# Substitutions in a nanobody designed against CheD

The target is the chemoreceptor glutamine deamidase CheD from Cytophagales.

Target sequence: MRTHVLNIGEVKTDATPSIFTCFGLGSCIGLFVQDRATGISGGAHILLPEDVKANAKDGKCYNVKDALERLFMHFIRGGSTLDTLRAKFVGGANIITASGNVGEKNIRSVIDHLVAHRIFIAALDVGGSSSRTAHFHSCTSELRVRTAENNQYKIF

Starting nanobody, numbered sequentially along the chain: QVQLVESGGGSVQPGGSLRLSCVVSGYTSSLFVIGWFRQVPGKGLEWVSGILPKYGIAYYADSVKGRFTISQDNAKNTVYLQMNSLKPEDTAMYYCAASEKGYRFGLGADYWGKGTQVTVSS

Structure prediction before any mutation:
């Protein structure tokens, strides 16, 4: 089974059974998308909530809009339609109390974009004050999440 | 077994306010989303607002942003829709709706109330 580690700004998809992993999700979002009809799954590690006019010369997708567009492109090229996609996402913690709620803005931006595209939201584990590590298992459709303080995984 | 009962509808002049309530009965601690749809006679259902009860996170259709506020009182198993600055185009039958697992905003839900009429007219 292939494992994809998603660093900040990375988007990866796979048509075969895979595990997609995001380490150290503080205010960042780990977004995982699956289409059981085509067998394609994918994920993104998202840093920013809004369409920031940052120069993405490294080919990475740091904001929600760019990450979702890249994911949808890969799914559509693989034969998917948006109406069969299922999303799970995790993160958006408020680690730094003086940060102005970047985590909350990320959560709202992800949901706003998923709603705008009518994507089924199957599960989420967001907010709080703890950073998270997440693994999405495409075979089982399980999102497994632990915090930095607790090695026990919760399944979503 | 989940039942949704709306109340608070009525007639109001443009610019007025109403507060709708949706009382949830049955075992509802696991509901994923509770929200509001509306239907103008002769048109399809329009999603208005929703809340994720576990997180207290609220969403609004663009047509009602800034005028409507959704909230919850978990002790009473009730979700509220505060509707301010009402316009004639807000006239509709308003339905409370909910899902236990997953949700596709704008399309529908697993459980529906019978609706409460809101009429905004001069």

Every structure and outcome here comes from computer prediction, not from experiment.

## F32Y

With F32Y, predicted affinity decreases sharply relative to the starting design. The binder's F32, in CDR1, lies against the target's I121 and L124, whereas the mutant has no reliable binding mode. Tyrosine adds only a hydroxyl, which may be too polar or take too much room beside these hydrophobic side chains.

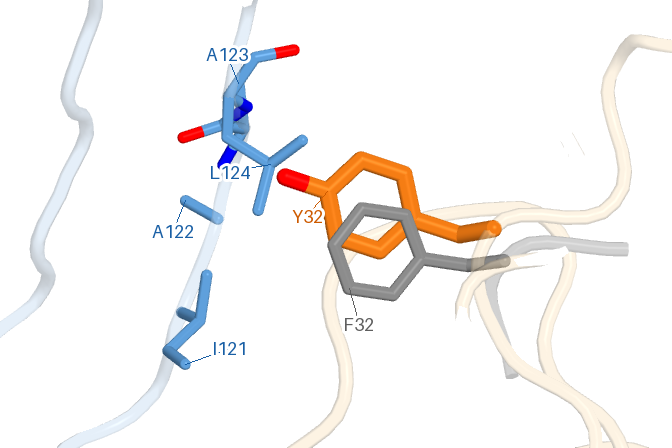
Position 32 in F32Y, with the old side chain gray, the new one orange and target residues I121 to L124 blue. Here and below, any dashes link polar atoms that lie close in one sampled model; the text goes by what most predictions agree on, which may be fewer bonds.

## Y55T+G102D+L107F

This mutant is predicted to bind far more weakly. Originally, Y55 in CDR2 touches the target's L124 and V126 and hydrogen-bonds to the L124 backbone. In CDR3, G102 grazes target residues F120 to A122, and L107 meets the target's R118. The mutant cannot be placed with confidence. A charge beside that nonpolar stretch is one suspect, but the three effects cannot be separated.

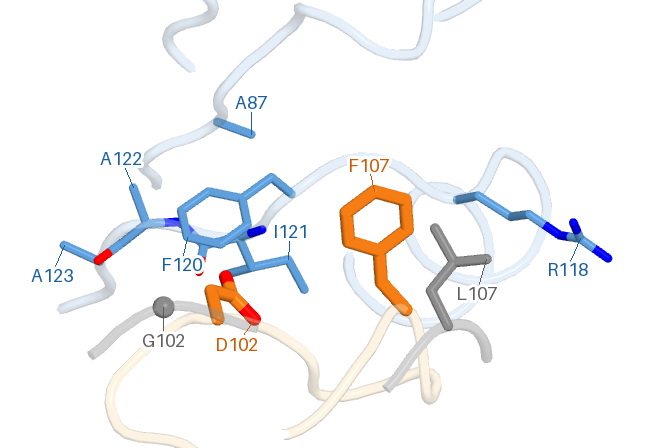
L107F and G102D overlaid on the earlier pose, near target residues R118 and F120 to A123.

## Y55L+A58T+F105I

The modelled interface deteriorates severely with Y55L+A58T+F105I. Besides removing the hydroxyl of Y55, the mutant alters A58, whose backbone hydrogen-bonds to the target's R108, and F105, which covers the target's V115 and I121. No dependable pose emerges. Both threonine and isoleucine branch close to the backbone and may fit poorly, though neither is tested alone.

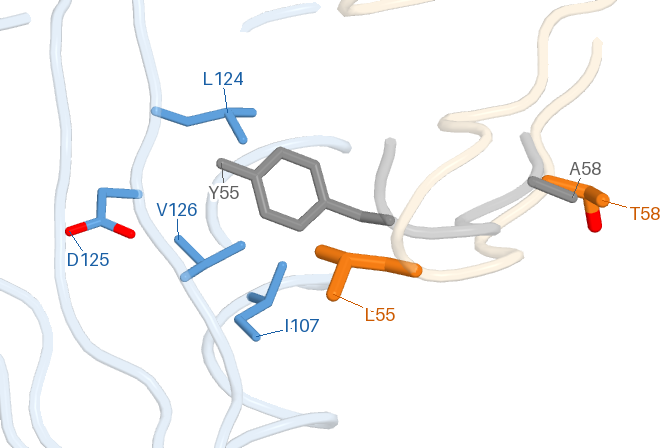
Y55L and A58T, with target residues I107 and L124 to V126.

## Y103V+R104D

Predicted affinity is lower for this CDR3 pair. The binder's Y103 makes a main-chain hydrogen bond with the backbone of the target's I121. Its neighbor R104 bonds to the backbones of the target's D83 and R118 and rests against R118 and F120. The mutant's placement is uncertain. Short, negative aspartate cannot donate hydrogen bonds as arginine does, a plausible cost, although valine may also contribute.

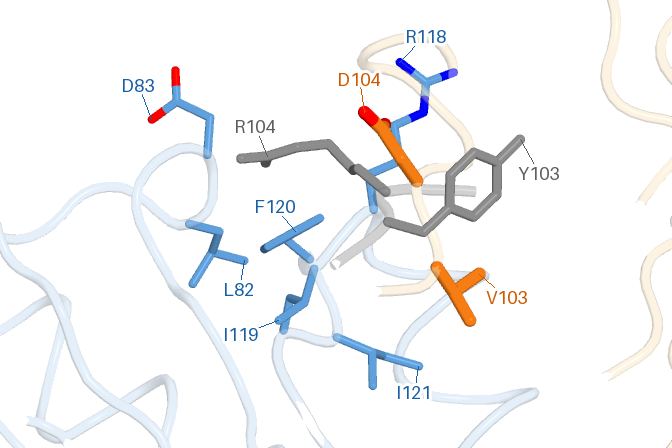
R104D and Y103V, with target residues D83 and R118 to I121.

## A58G+Y59W+G102I

This combination is computed to be highly unfavorable. In the starting design, A58 and Y59 meet a target helix at R108 and I111 respectively. The mutant finds no convincing pose. Glycine may loosen CDR2, tryptophan may overfill the space at the helix, or isoleucine may crowd the target loop beside binder position 102.

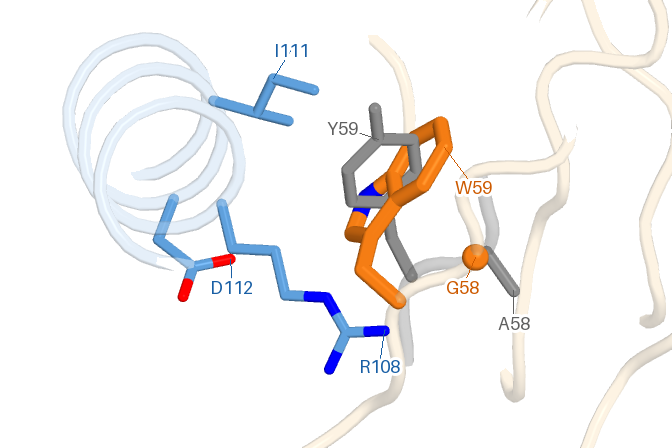
Y59W and A58G beside target residues R108, I111 and D112.

## E100T+Y103F

Predicted affinity increases with E100T+Y103F. Binder position 100 makes no lasting contact with the target before or after. F103 keeps the main-chain hydrogen bond to the target's I121 and now also leans against that residue. A ring without a hydroxyl plausibly suits isoleucine better, though removing the charge at 100 could help indirectly. This mutant becomes the running best, and both substitutions carry forward.

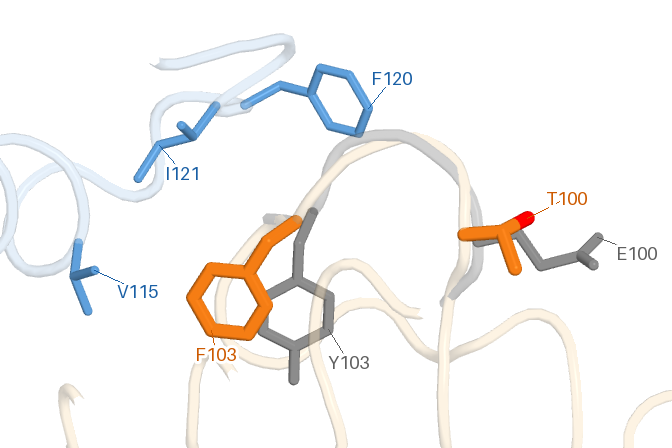
Y103F and E100T, with target residues V115, F120 and I121.

## Y55E+R104F

Against the running best, Y55E+R104F is predicted to bind much more weakly. Glutamate brings a charge to where Y55 met the target's hydrophobic L124 and V126. Phenylalanine cannot reproduce the hydrogen bond from R104 to the target's D83 backbone. Either could explain why the model no longer settles on a pose.

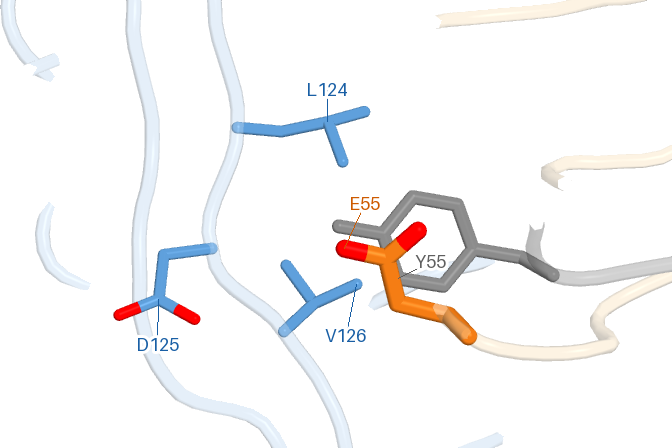
Y55E beside target residues L124, D125 and V126.

## F32V+L52P

Predicted affinity falls steeply with this pair. The binder's F32 reaches the target's I121 and L124, while L52 in CDR2 only brushes I111 and L124. The mutant's binding mode is unresolved. Valine may be too short to fill the place of the ring, and proline may distort the CDR2 backbone.

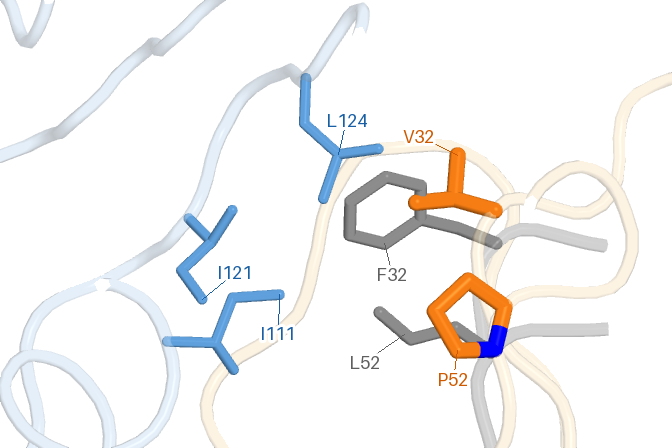
F32V and L52P, with target residues I111, I121 and L124.

## Y59K+G102I

The modelled interface deteriorates greatly with Y59K+G102I. A charged, flexible lysine replaces the ring that lay against the target's I111, and isoleucine again adds bulk beside F120 to A122. No trustworthy pose remains. G102I also appears in an earlier unfavorable mutant, which raises suspicion without isolating it.

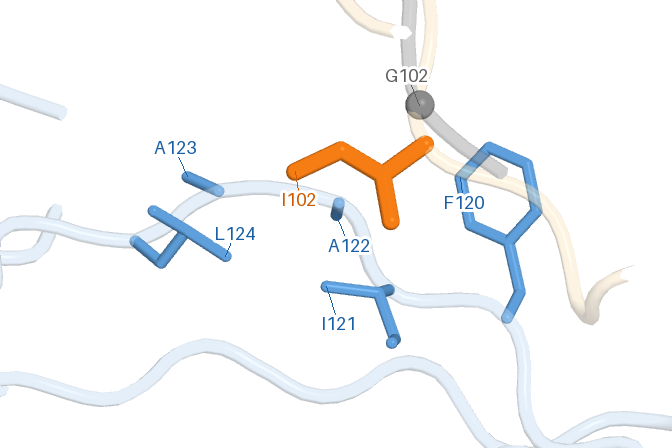
G102I overlaid on the earlier pose, beside target residues F120 to L124.

## G102K+F103R

G102K+F103R is computed to be strongly unfavorable. Two long, positive side chains replace the glycine and ring that sat against the target's loop around I121, and the complex becomes uncertain. Arginine could in principle keep the backbone bond of F103, so crowding or charge against a nonpolar surface seems the likelier cause.

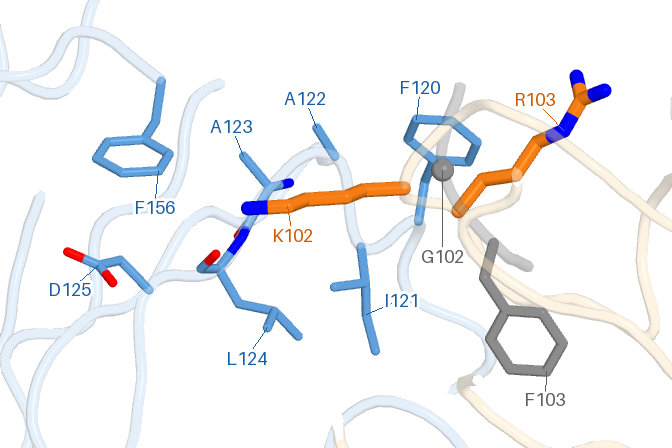
F103R and G102K overlaid on the earlier pose, with target residues F120 to D125 and F156.

## I34T+L52I+Y55L

This mutant is predicted to bind more tightly. I52 sits firmly against the target's I111, which L52 only skimmed. L55 retains contact with the target's V126 but gives up both the packing and the hydrogen bond at L124. Binder position 34, in CDR1, has no persistent target contact in either form.

Better hydrophobic fit at 52 is a plausible source of the gain, but no substitution is isolated. The hydrogen bond of Y55 is dispensable here, and the earlier result with Y55L probably reflects its accompanying substitutions or background. All three changes enter the running best.

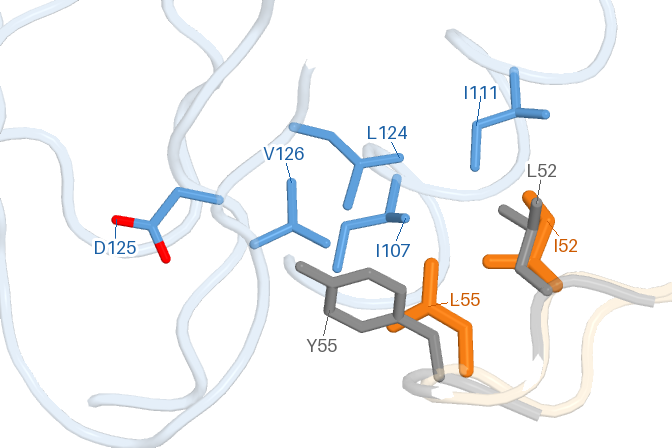
Y55L and L52I, with target residues I107, I111 and L124 to V126.

## I52M+R104D

Predicted affinity is much lower with I52M+R104D. Flexible methionine replaces the branched side chain against the target's I111, and aspartate replaces the arginine bonded to the D83 and R118 backbones. The model cannot position the mutant reliably. Every mutant lacking R104 fares worse, suggesting that it matters, but each carries a second substitution.

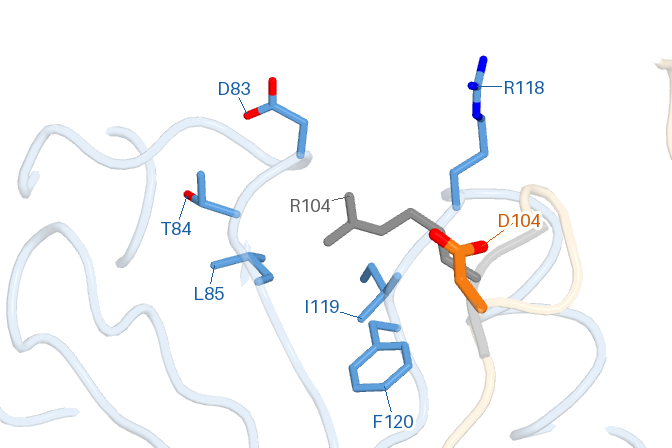
R104D among target residues D83 to L85 and R118 to F120.

## F32M

The modelled interface improves with F32M. In the running best, F32 touches the target from I121 through L124, while M32 touches only A122 and A123, so the extent of contact does not explain the gain. Flexible, nonpolar methionine may settle over the small alanines more easily than a rigid ring, which would also fit the F32Y result. M32 is carried forward.

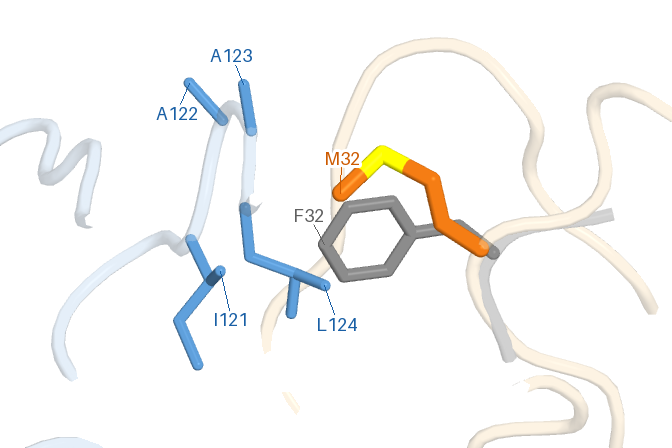
F32M beside target residues I121 to L124.

## G106Y

G106Y is computed to be unfavorable. The binder's G106, in CDR3, has no stable target contact, whereas Y106 reaches the target's R118. Elsewhere, the binder's Y59 gains a hydrogen bond to the target's D112 backbone, and M32 loses contact with A122. The new ring may shift the binder or restrict CDR3, so added contacts need not mean a better fit.

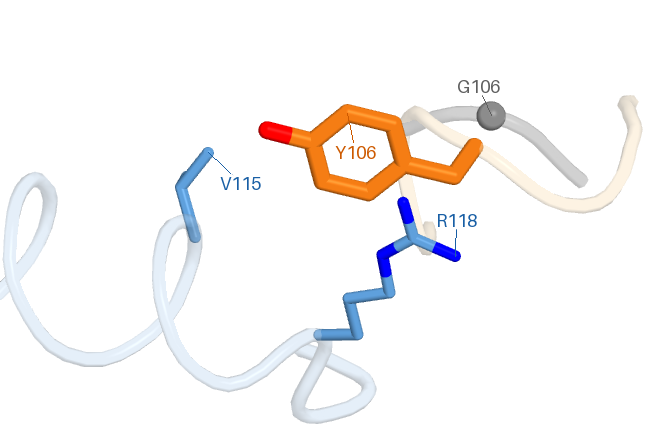
G106Y near target residues V115 and R118.

## G102A

Predicted affinity decreases drastically with G102A alone. Glycine makes only glancing contact with the target's F120, I121 and A122, yet one added methyl group leaves no credible pose. Probably there is no room for a side chain, or CDR3 needs a backbone conformation that glycine adopts most easily.

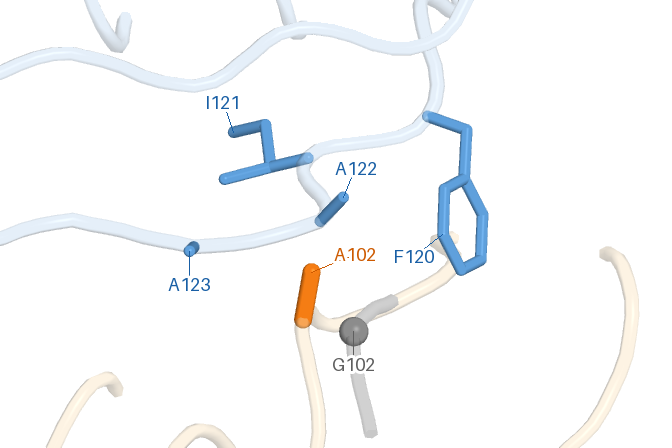
G102A overlaid on the earlier pose, beside target residues F120 to A123.

## G102L

The G102L mutant is predicted to bind far more weakly. Leucine might seem suited to the target's nonpolar F120 to A122, but again no well-defined complex forms in the model. Together with the alanine, aspartate, isoleucine and lysine mutants, this points to a limit on size or backbone shape rather than polarity.

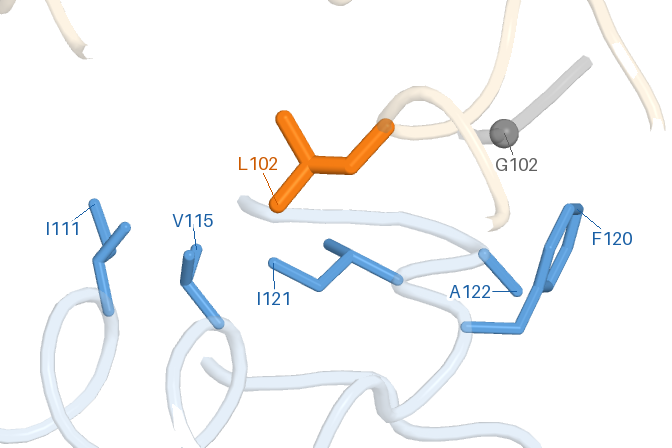
G102L overlaid on the earlier pose, with target residues I111, V115 and F120 to A122.

## The resulting design

The overall best carries F32M+I34T+L52I+Y55L+E100T+Y103F. Its interface is modelled with confidence, and its predicted affinity is far higher than that of the starting design.

Final sequence: QVQLVESGGGSVQPGGSLRLSCVVSGYTSSLMVTGWFRQVPGKGLEWVSGIIPKLGIAYYADSVKGRFTISQDNAKNTVYLQMNSLKPEDTAMYYCAASTKGFRFGLGADYWGKGTQVTVSS

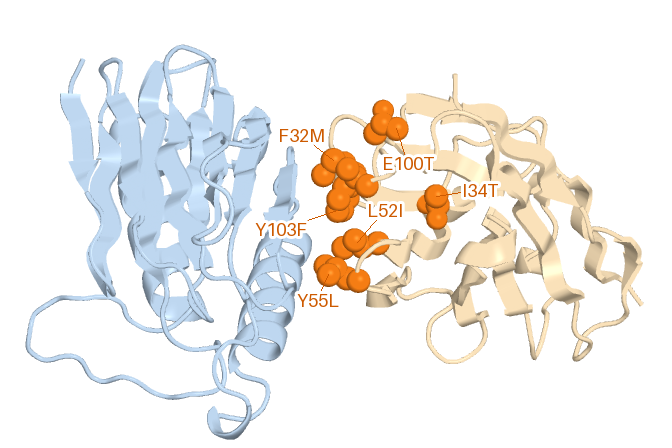
The whole final complex, with the target pale blue, the binder pale orange and side chains that differ from the start as orange spheres.

## What the predictions favor against CheD

The predictions favor mostly hydrophobic side chains along the target's helix and neighboring strand. On the helix, the binder's I52 meets I111, I57 meets R108, and F105 meets V115. The binder's Y59 spans I111, D112 and V115 and hydrogen-bonds to D112. Toward the strand, flexible M32 covers the target's A122 and A123, and aliphatic L55 suffices at V126.

At the target's loop, the models favor three consecutive CDR3 residues. G102 lets the chain pass close by, and F103 combines a backbone hydrogen bond with nonpolar contact at I121. R104 donates hydrogen bonds to the D83 and R118 backbones while lying against R118 and F120.

The clearest things to avoid, judged by single substitutions, are a side chain at binder position 102 and tyrosine at 32 or 106. Introducing charge at 55, 59 or 103, or removing R104, is also predicted to be unfavorable, though that evidence comes only from combined substitutions.